Side-chain edits to a minibinder against a Pseudomonas HNH protein

The target was an HNH endonuclease signature motif containing protein from Pseudomonas, or possibly one domain of it, and the binder was a 64-residue minibinder. Every structure and outcome here was computed, and none was measured.

Target sequence: MEQNITAELLRGLLFYCPENGSFTWLQRPARLFSSETHWKRWNTCYAGKRAGSVCTTPEGYKRRIIGIFGKIYLEHRLAWLYMTGEWPEEQIDHINQISTDNRWSNIRPATHTENARNAPKRKDNSSGITGVGLHKASGRWRARVNLSGSSIFLGYFKEKRDAELAVTNFRIKHGYTSLHGAERN

Starting design: MKIKLDLSKFSDDEVRALFMALTRFLKRDRDSPDRPYAEQMRDQAIDYMLKNDISLDDLYPYLE

In silico complex, binder last:
């Protein structure tokens, strides 16, 4: 939840043009930077310019992405957040099947069946538990869970078991409170 | 030519390091014959990071 961008934060960072589908960087205040030099350079390099780039999946499918504060976002999902105020609960399809065309008129929520077909499950790596993986540089186990379309970072743990417990305990605690406040779609 | 990386054997930090190295190369060397390979590998690292919810540790303007 704290790792997700809200619509208000997003609209303070980017301008989305529904008619052409583009995101444009706004100027950033100096408080977001460690130095005045970095602040001025960032605004010179990026403010007023088109944000994002095209990324091709291993299957050959193209998508537009934007990096915001160290996290990668899909542009069509950001467009939905920008226009509606809420993250989409479903996958977002492109009506004309051109996956880089993020005009507001060209995006829509997909059905559950289409989502299952188009968004295969993420493979567990060395842990066997979804959301736990080894962070080899630190030698620590990283724990992360998805809740209501948000990725929630639970921490780094010295022992694999502790990361697994964090994921398990989080899921138990939030399994009673449900996804999006009690409704499943 | 299509490159296939098996990133499931990489730690999160190794994936980040690969992404950063490729991104720096692509920003600095506009005429290298290696660019198409570097772009493919960078895109695969991005896809892997998205699928596995891997974030960069610090603010990384390379995607902005």
């Amino acid at each position: 939840m704290e790792q997700n961008i809200t619509a208000e934060l997003l609209r303070g960072l980017l301008f989305y043009c529904p008619e052409n589908g583009s995101f444009t960087w706004l100027q950033r205040p100096a408080r977001l930077f460690s130095s005045e030099t970095h602040w001025k350079r960032w605004n010179t390099c990026y403010a007023g310019k088109r944000a994002g780039s095209v990324c091709t999946t291993p299957e050959g499918y193209k998508r537009r992405i934007i990096g915001i504060f160290g996290k990668i976002y899909l542009e069509h999902r950001l467009a939905w957040l920008y226009m509606t105020g809420e993250w989409p609960e479903e996958q977002i399809d492109h009506i004309n099947q051109i996956s880089t065309d993020n005009r507001w008129s060209n995006i829509r929520p997909a059905t559950h069946t289409e989502n299952a077909r188009n968004a295969p499950k993420r493979k567990d790596n060395s842990s066997g538990i979804t959301g736990v993986g080894l962070h080899k540089a630190s030698g620590r186990w990283r724990a992360r869970v998805n809740l209501s379309g948000s990725s929630i970072f639970l921490g780094y743990f010295k022992e694999k078991r502790d990361a697994e417990l964090a994921v398990t305990n989080f899921r138990i605690k939030h399994g009673y409170t449900s996804l999006h406040g009690a409704e499943r779609n | 030519m299509k490159i296939k990386l098996d990133l499931s054997k990489f730690s999160d930090d190794e994936v980040r390091a690969l992404f950063m190295a490729l991104t720096r190369f692509l920003k600095r060397d506009r005429d290298s014959p290696d660019r198409p390979y570097a772009e493919q590998m960078r895109d695969q690292a991005i896809d892997y990071m998205l699928k596995n919810d891997i974030s960069l540790d610090d603010l990384y303007p390379y995607l902005e």

The starting design laid its second helix across the target's strands, with binder Ile46, Met49 and Leu50 gathered around target Ile72, and binder Asp43 and Asp47 making polar contacts nearby. The binder's closing loop then ran past target Lys71, formed backbone hydrogen bonds with target Gly70 and Gly67, and ended beside target Trp25. Each variant was made from the template, meaning the best design up to that point, and all edited residues belong to the binder.

1. Ser11Ala/Asp58Glu/Pro61Leu changed three loop residues. Ser11 and Asp58 had no steady target contact, and Pro61 only grazed target Tyr46. The variant ranked worse, and the model could not place it with confidence. Losing the rigid proline may have loosened the closing loop, but the three edits could not be judged separately.

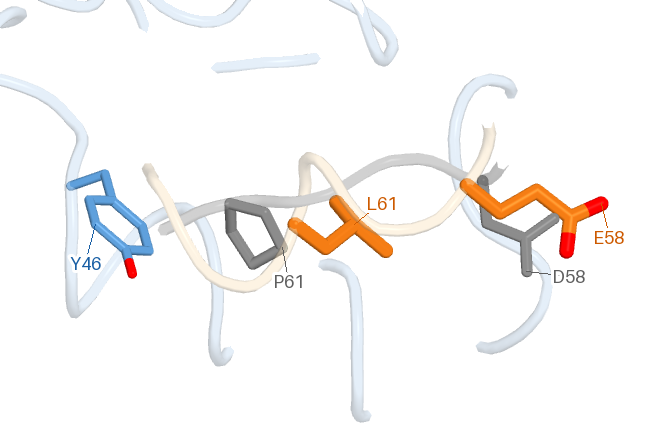
Pro61Leu and Asp58Glu are shown with target Tyr46, with old side chains in gray, new ones in orange and target residues in blue. Dashes in these pictures mark polar contacts in a single prediction; the discussion ignores those that don't recur across predictions.

2. Leu56Pro altered a loop residue that lay against target Gly70 and shared a backbone hydrogen bond with it. The edit was predicted to be harmful. No reliable pose emerged. Proline has no amide hydrogen to donate and restricts the backbone, so it plausibly disrupted this pairing.

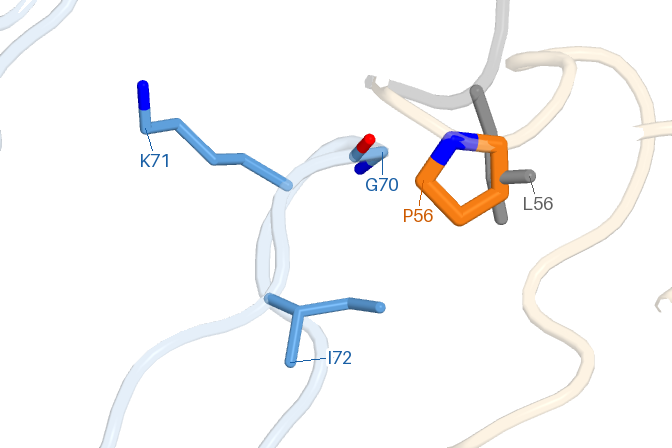
Leu56Pro is shown with target Gly70, Lys71 and Ile72, with the variant laid onto the template's pose.

3. In Arg16Trp/Asp43Tyr/Asp53Glu, the first-helix Arg16 had no steady target partner. Asp43 had touched target Cys55 and Thr56, hydrogen bonding to the latter's backbone, and Asp53 had formed a salt bridge with target Lys71. This variant underperformed in silico. Its placement was uncertain; a bulky tyrosine or a longer acid could have upset those polar contacts, though no single edit could be blamed.

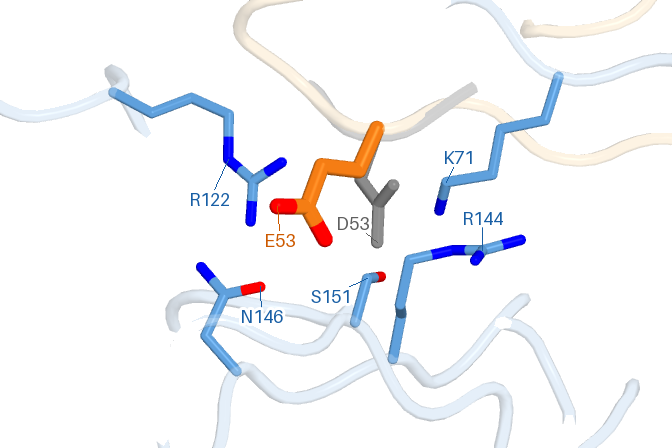
Asp53Glu is shown with target Lys71, Arg122 and Arg144, with the variant laid onto the template's pose.

4. Ser11Phe/Ile54Val/Glu64Arg changed two loop residues without steady target contacts, along with the terminal Glu64, which had rested on target Trp25, salt-bridged target Arg28 and hydrogen bonded to target Trp42. By the model, the variant was less likely to bind. It had no dependable pose. Repulsion between the new arginine and target Arg28 was one possible cause.

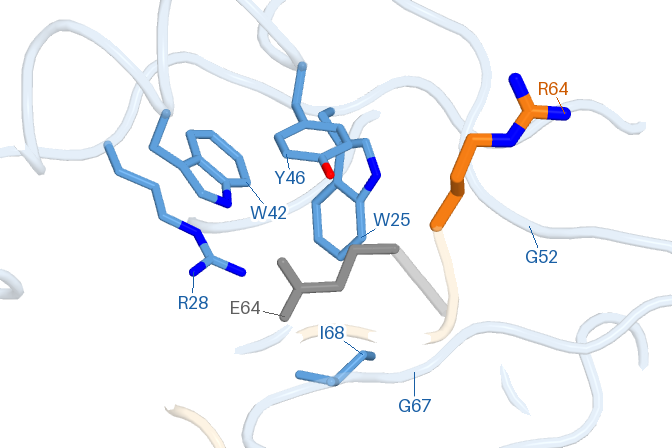
Glu64Arg is shown with target Trp25, Arg28, Trp42 and Tyr46.

5. Ser55Gln lengthened a loop residue that had just brushed target Gly70. The edit was predicted to be harmless but no improvement, and the template stayed. The pose shifted and Gln55 lay against target Lys71, suggesting room here for a larger polar side chain.

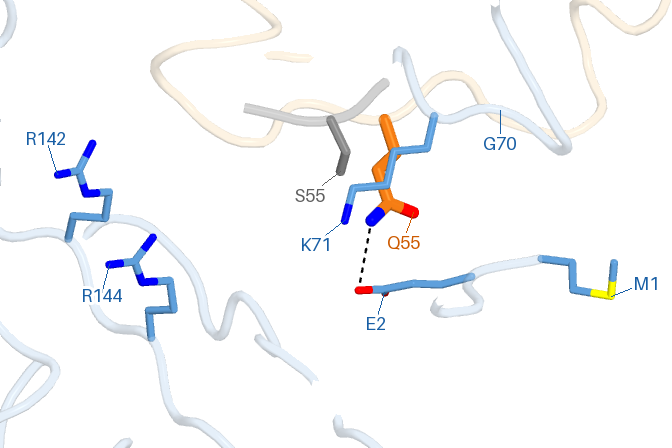
Ser55Gln is shown with target Gly70, Lys71, Arg142 and Arg144.

6. Ile54Gln put a polar side chain at a loop position with no steady target contact. It ranked worse, and the binder could not be confidently placed. Target contacts did not explain this; the isoleucine may have supported the binder's own fold.

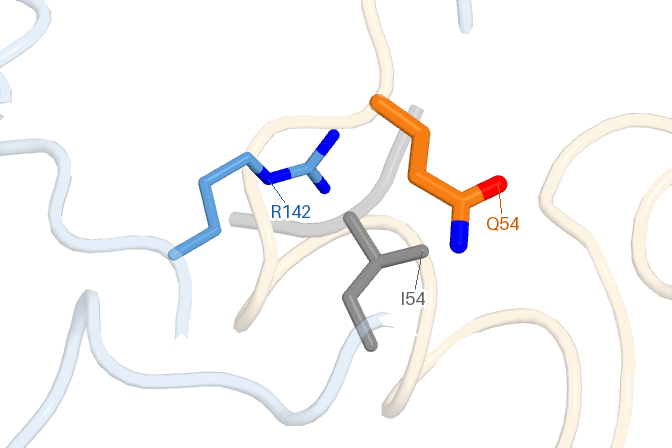
Ile54Gln is shown with target Arg142.

7. Asp43Ser shortened the second-helix residue that touched target Cys55 and hydrogen bonded to the backbone of target Thr56. The model rated this variant less likely to bind and found no convincing pose. Aspartate's charge or extra reach may have helped to seat the helix on that strand.

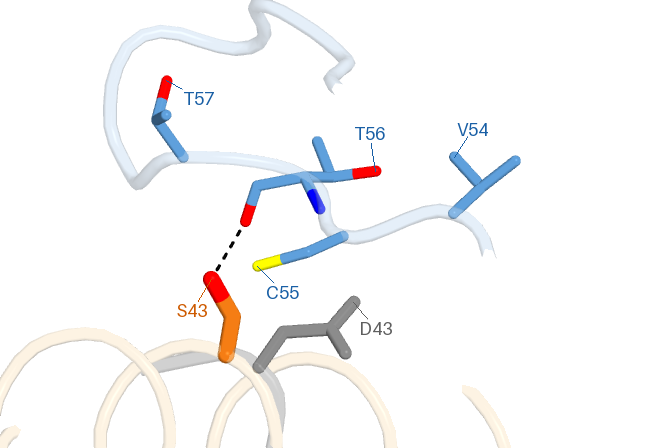
Asp43Ser is shown with target Val54, Cys55, Thr56 and Thr57.

8. Glu64Gln removed the side-chain charge from the last residue, which had engaged target Trp25, Arg28 and Trp42. The edit was predicted to be helpful, and the variant became the template. In a shifted pose, Gln64 rested on target Tyr46, and its backbone hydrogen bonded to target Trp25 and to the backbone of target Gly52. Binder Leu50 also reached target Met1. A neutral amide seemed to suit this aromatic patch well enough to outweigh the lost salt bridge.

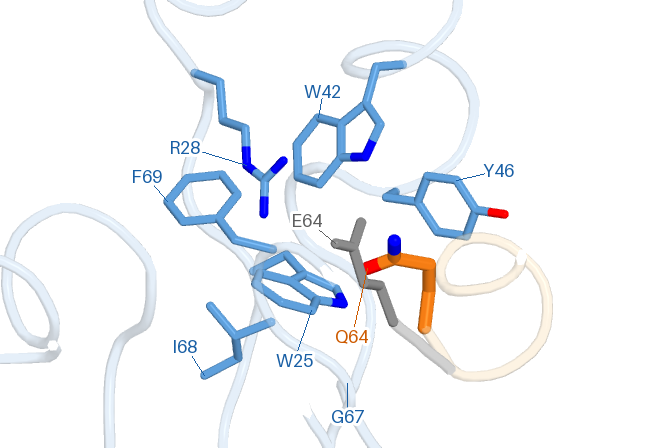
Glu64Gln is shown with target Trp25, Arg28, Trp42 and Tyr46.

9. Asp47Phe/Ser55His replaced the helix aspartate that had touched target Pro58 and salt-bridged target Arg63, together with the serine near target Gly70. The pair outperformed the template in silico, and both edits were carried forward. The pose moved, with Phe47 covering target Cys55, Thr56, Thr57, Pro58 and Arg63, His55 meeting target Lys71, and binder Leu50 leaving target Met1. A broad ring may have suited this surface better than a charge did, although neither edit was tested alone.

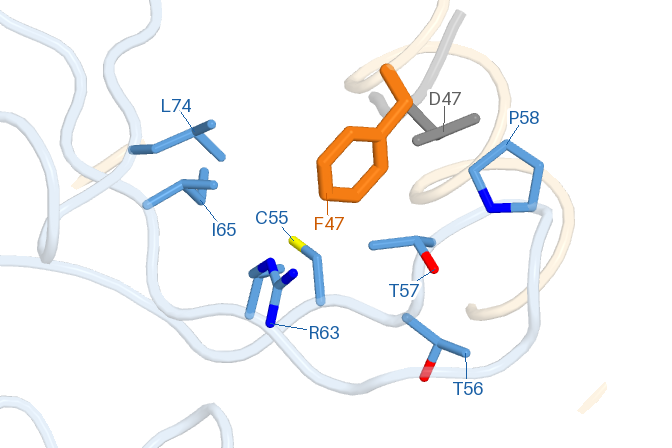
Asp47Phe is shown with target Cys55, Thr56, Thr57, Pro58 and Arg63.

10. Asp58Pro changed a closing-loop residue that lacked a steady target partner. The variant ranked about the same and was not kept. The proline found no steady partner either. As the pose shifted, binder Phe47 gained target Ile65 while binder Leu56 lost a contact it had with target Ile72, changes that may have cancelled out.

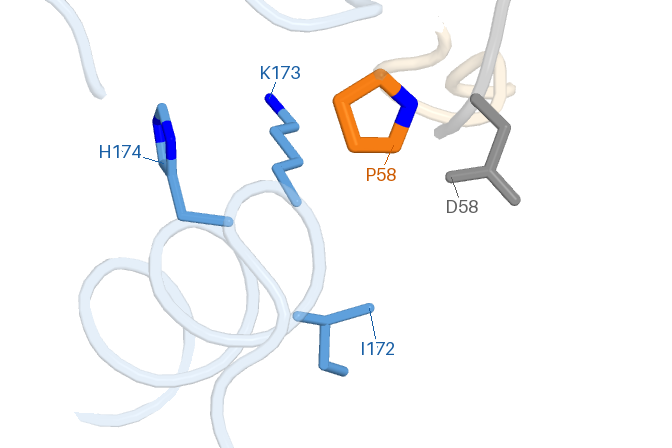
Asp58Pro is shown with target Ile172, Lys173 and His174, with the old binder laid onto the new pose.

11. Phe47Trp/Leu50Ile/Asp58Pro combined that proline with two helix edits. Phe47 had covered target Cys55 through Pro58 and Arg63, Leu50 had touched target Ile72 and Leu74, and Asp58 had no steady contact. The variant ranked far better and became the template. In another shifted pose, Trp47 lay against target Thr57, Pro58, Arg63 and Leu74, Ile50 held target Ile72, and binder Pro58 met target Phe69. The larger ring may have spanned its site better while the proline added nonpolar contact. Since Asp58Pro alone had made little difference, the gain probably required at least one helix edit.

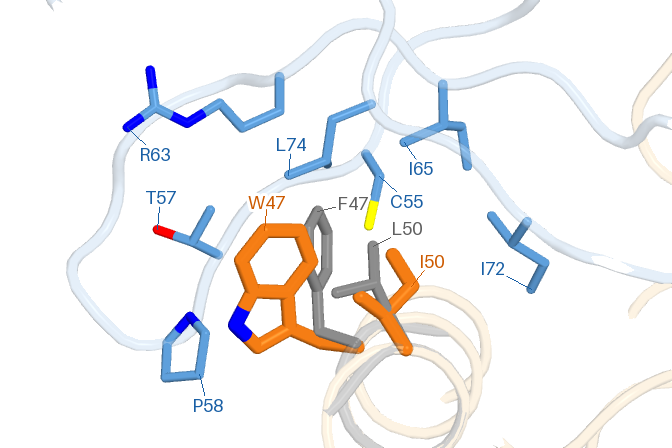
Phe47Trp and Leu50Ile are shown with target Pro58, Arg63, Ile72 and Leu74, with the old binder laid onto the new pose.

12. Trp47Phe/Pro61Met/Leu63Phe replaced the tryptophan beside target Arg63 and Leu74, the proline on target Tyr46, and the leucine that touched target Ile65 and Ile72 and paired its backbone with target Gly67. Together the edits were predicted to be harmful. Phe47 traded target Leu74 for Cys55 and Thr56, Met61 moved to target Trp42, and Phe63 kept only target Ile65. Binder Met49 and Leu56 also left target Ile72, so thinner packing around that residue was a likely cause.

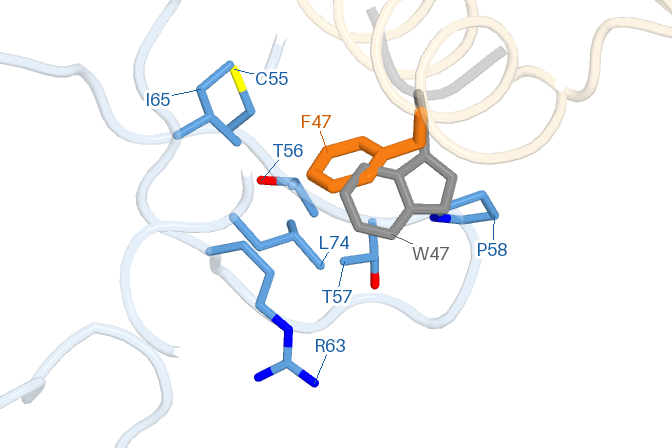
Trp47Phe is shown with target Cys55, Pro58, Arg63 and Leu74.

13. Leu63Phe, on its own, enlarged the loop residue seated on target Ile65 and Ile72. It underperformed in silico. Phe63 touched target Ile65, Ile66, Gly67 and Ile72, but its backbone hydrogen bond to Gly67 was gone, and binder Leu56 lost target Ile72. The ring probably nudged the loop out of register, at a cost that wider contact did not repay.

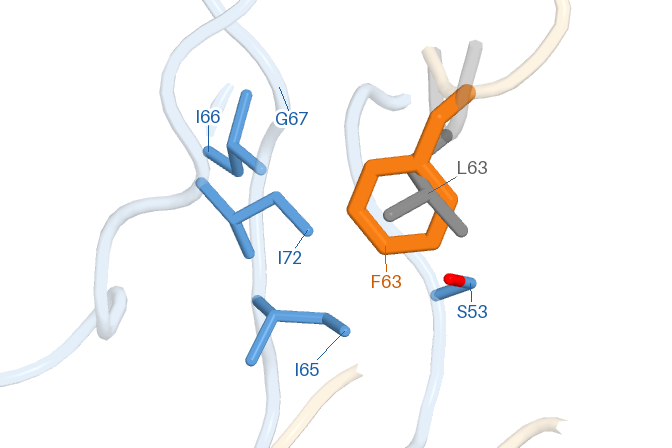
Leu63Phe is shown with target Ile65, Ile66, Gly67 and Ile72.

14. Ile46Ala/Trp47Phe reduced two helix neighbours. Ile46 had pressed against target Cys55, Ile65 and Ile72, and Trp47 against target Thr57, Pro58, Arg63 and Leu74. By the model, this variant was far less likely to bind. The pose shifted, Ala46 only skimmed the two target isoleucines, and Phe47 reached target Cys55, Thr56 and Ile65 but lost Leu74. Binder Leu56 left target Ile72, and binder Leu63 lost its bond to target Gly67. Alanine probably left a hollow in the hydrophobic centre, though its effect was not isolated.

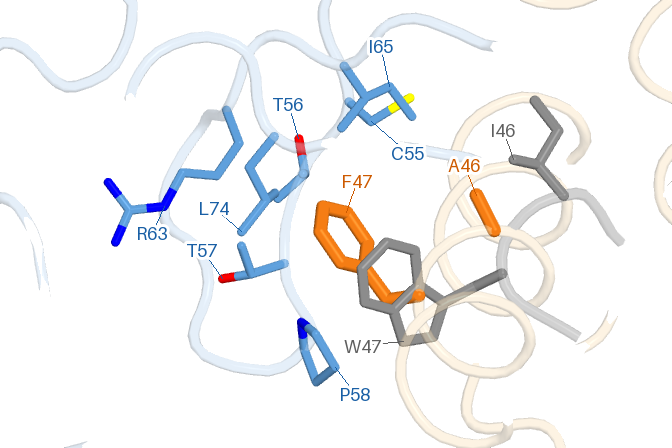
Trp47Phe and Ile46Ala are shown with target Cys55, Arg63, Ile65 and Leu74.

15. Arg16Lys/Asp43Ser/Leu56Ala edited an arginine without steady target contact, the aspartate bonded to target Thr56, and the leucine lying on target Gly70 and Ile72. The result ranked far worse. In a shifted pose, Ser43 and Ala56 kept their positions' hydrogen bonds, but Ala56 fell short of target Ile72. Binder Leu63 lost its bond to target Gly67, and binder Gln64 its packing against target Trp25. Asp43Ser had already underperformed alone on an earlier template, and trimming the leucine may have added to the damage.

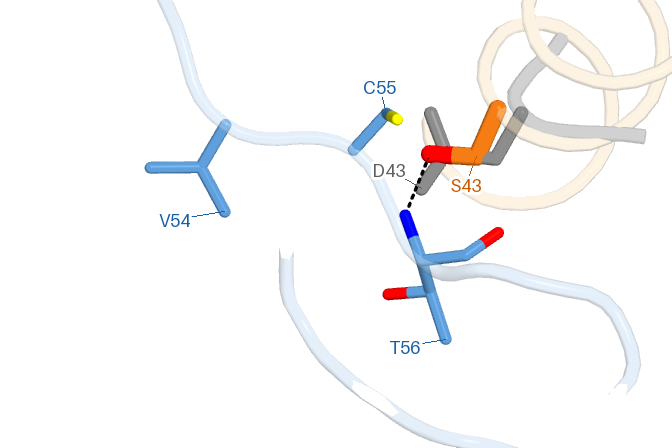
Asp43Ser is shown with target Val54, Cys55 and Thr56.

16. Arg42Lys exchanged one positive side chain for another at a second-helix position with no steady target contact. The edit was predicted to be very harmful. Lys42 likewise made no steady contact, and binder Gln64 no longer rested against target Trp25. That hardly explained so large a drop; the arginine may have had a role within the binder.

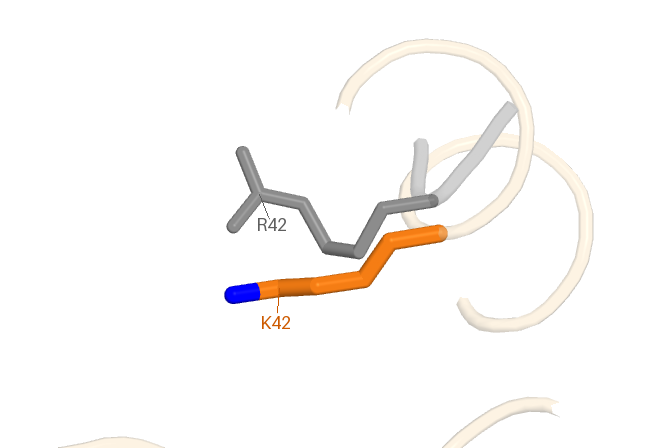
Arg42Lys is shown, with no target residue close enough to be drawn.

17. Ser8Glu/Trp47Phe/Leu63Phe changed a loop serine with no steady target partner, the tryptophan reaching target Leu74, and the leucine on target Ile65 and Ile72. The variant underperformed in silico. Glu8 made no steady contact, Phe47 again traded target Leu74 for Cys55 and Thr56, and Phe63 touched target Gly67 and Ile72 without the backbone bond. Leu63Phe, unfavorable alone, may have been enough to account for this.

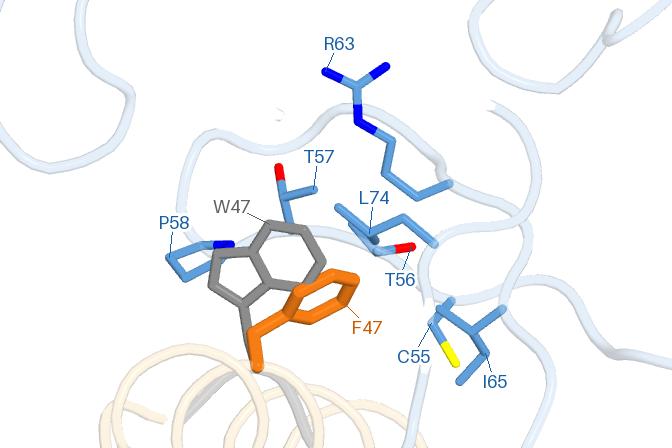
Trp47Phe is shown with target Cys55, Thr56, Arg63 and Leu74.

18. Pro61Met put a flexible side chain in place of the loop proline resting on target Tyr46. It ranked worse. Met61 reached both Trp42 and Tyr46 of the target, but binder Leu63 lost its backbone bond to target Gly67. Proline probably helped to hold the loop in shape, a reading consistent with both earlier variants that replaced it.

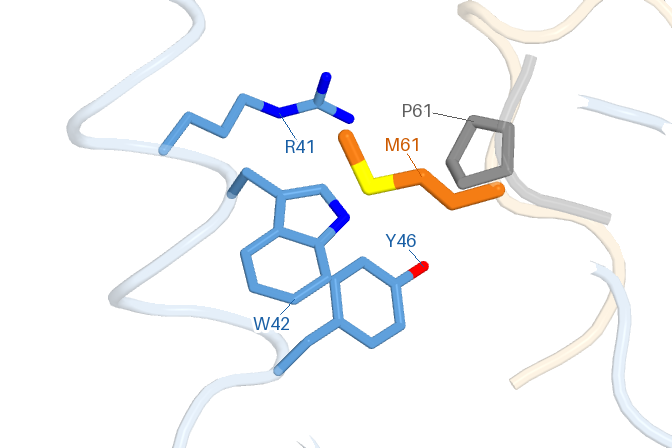
Pro61Met is shown with target Arg41, Trp42 and Tyr46.

The best design overall was variant 11, which carried Asp47Trp/Leu50Ile/Ser55His/Asp58Pro/Glu64Gln relative to the start. It ranked far better than the starting design, and its interface was predicted with confidence.

Final design: MKIKLDLSKFSDDEVRALFMALTRFLKRDRDSPDRPYAEQMRDQAIWYMIKNDIHLDPLYPYLQ

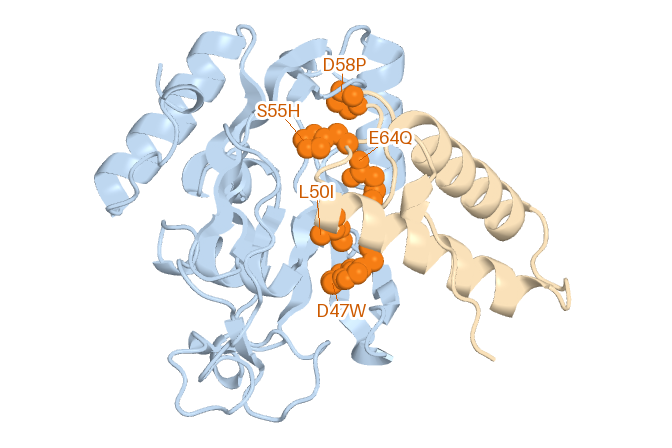
The whole final complex is shown with the target in pale blue, the binder in pale orange and the side chains that differ from the start as orange spheres.

The predictions favored a binder that surrounded target Ile72 with nonpolar side chains: Ile46, Met49 and Ile50 from the helix, and Leu56 and Leu63 from the closing loop. Beside this centre they favored a large aromatic at binder position 47, with tryptophan reaching from target Pro58 to Leu74. At the edges, the best design kept Asp43 against the backbone of target Thr56, Asp53 and His55 beside target Lys71, and a neutral Gln64 against target Trp25 and Tyr46.

They also favored a closing loop shaped for backbone hydrogen bonds with target Gly70, Gly67 and Gly52, with binder Pro58 and Pro61 resting on aromatic target residues. The single edits to avoid, by the model, were proline at binder position 56, methionine at 61, phenylalanine at 63 and serine at 43, while alanine at 46 or 56 fared very poorly in combination with other edits. Binder Arg42 and Ile54 were also predicted to be worth keeping, even though neither steadily touched the target.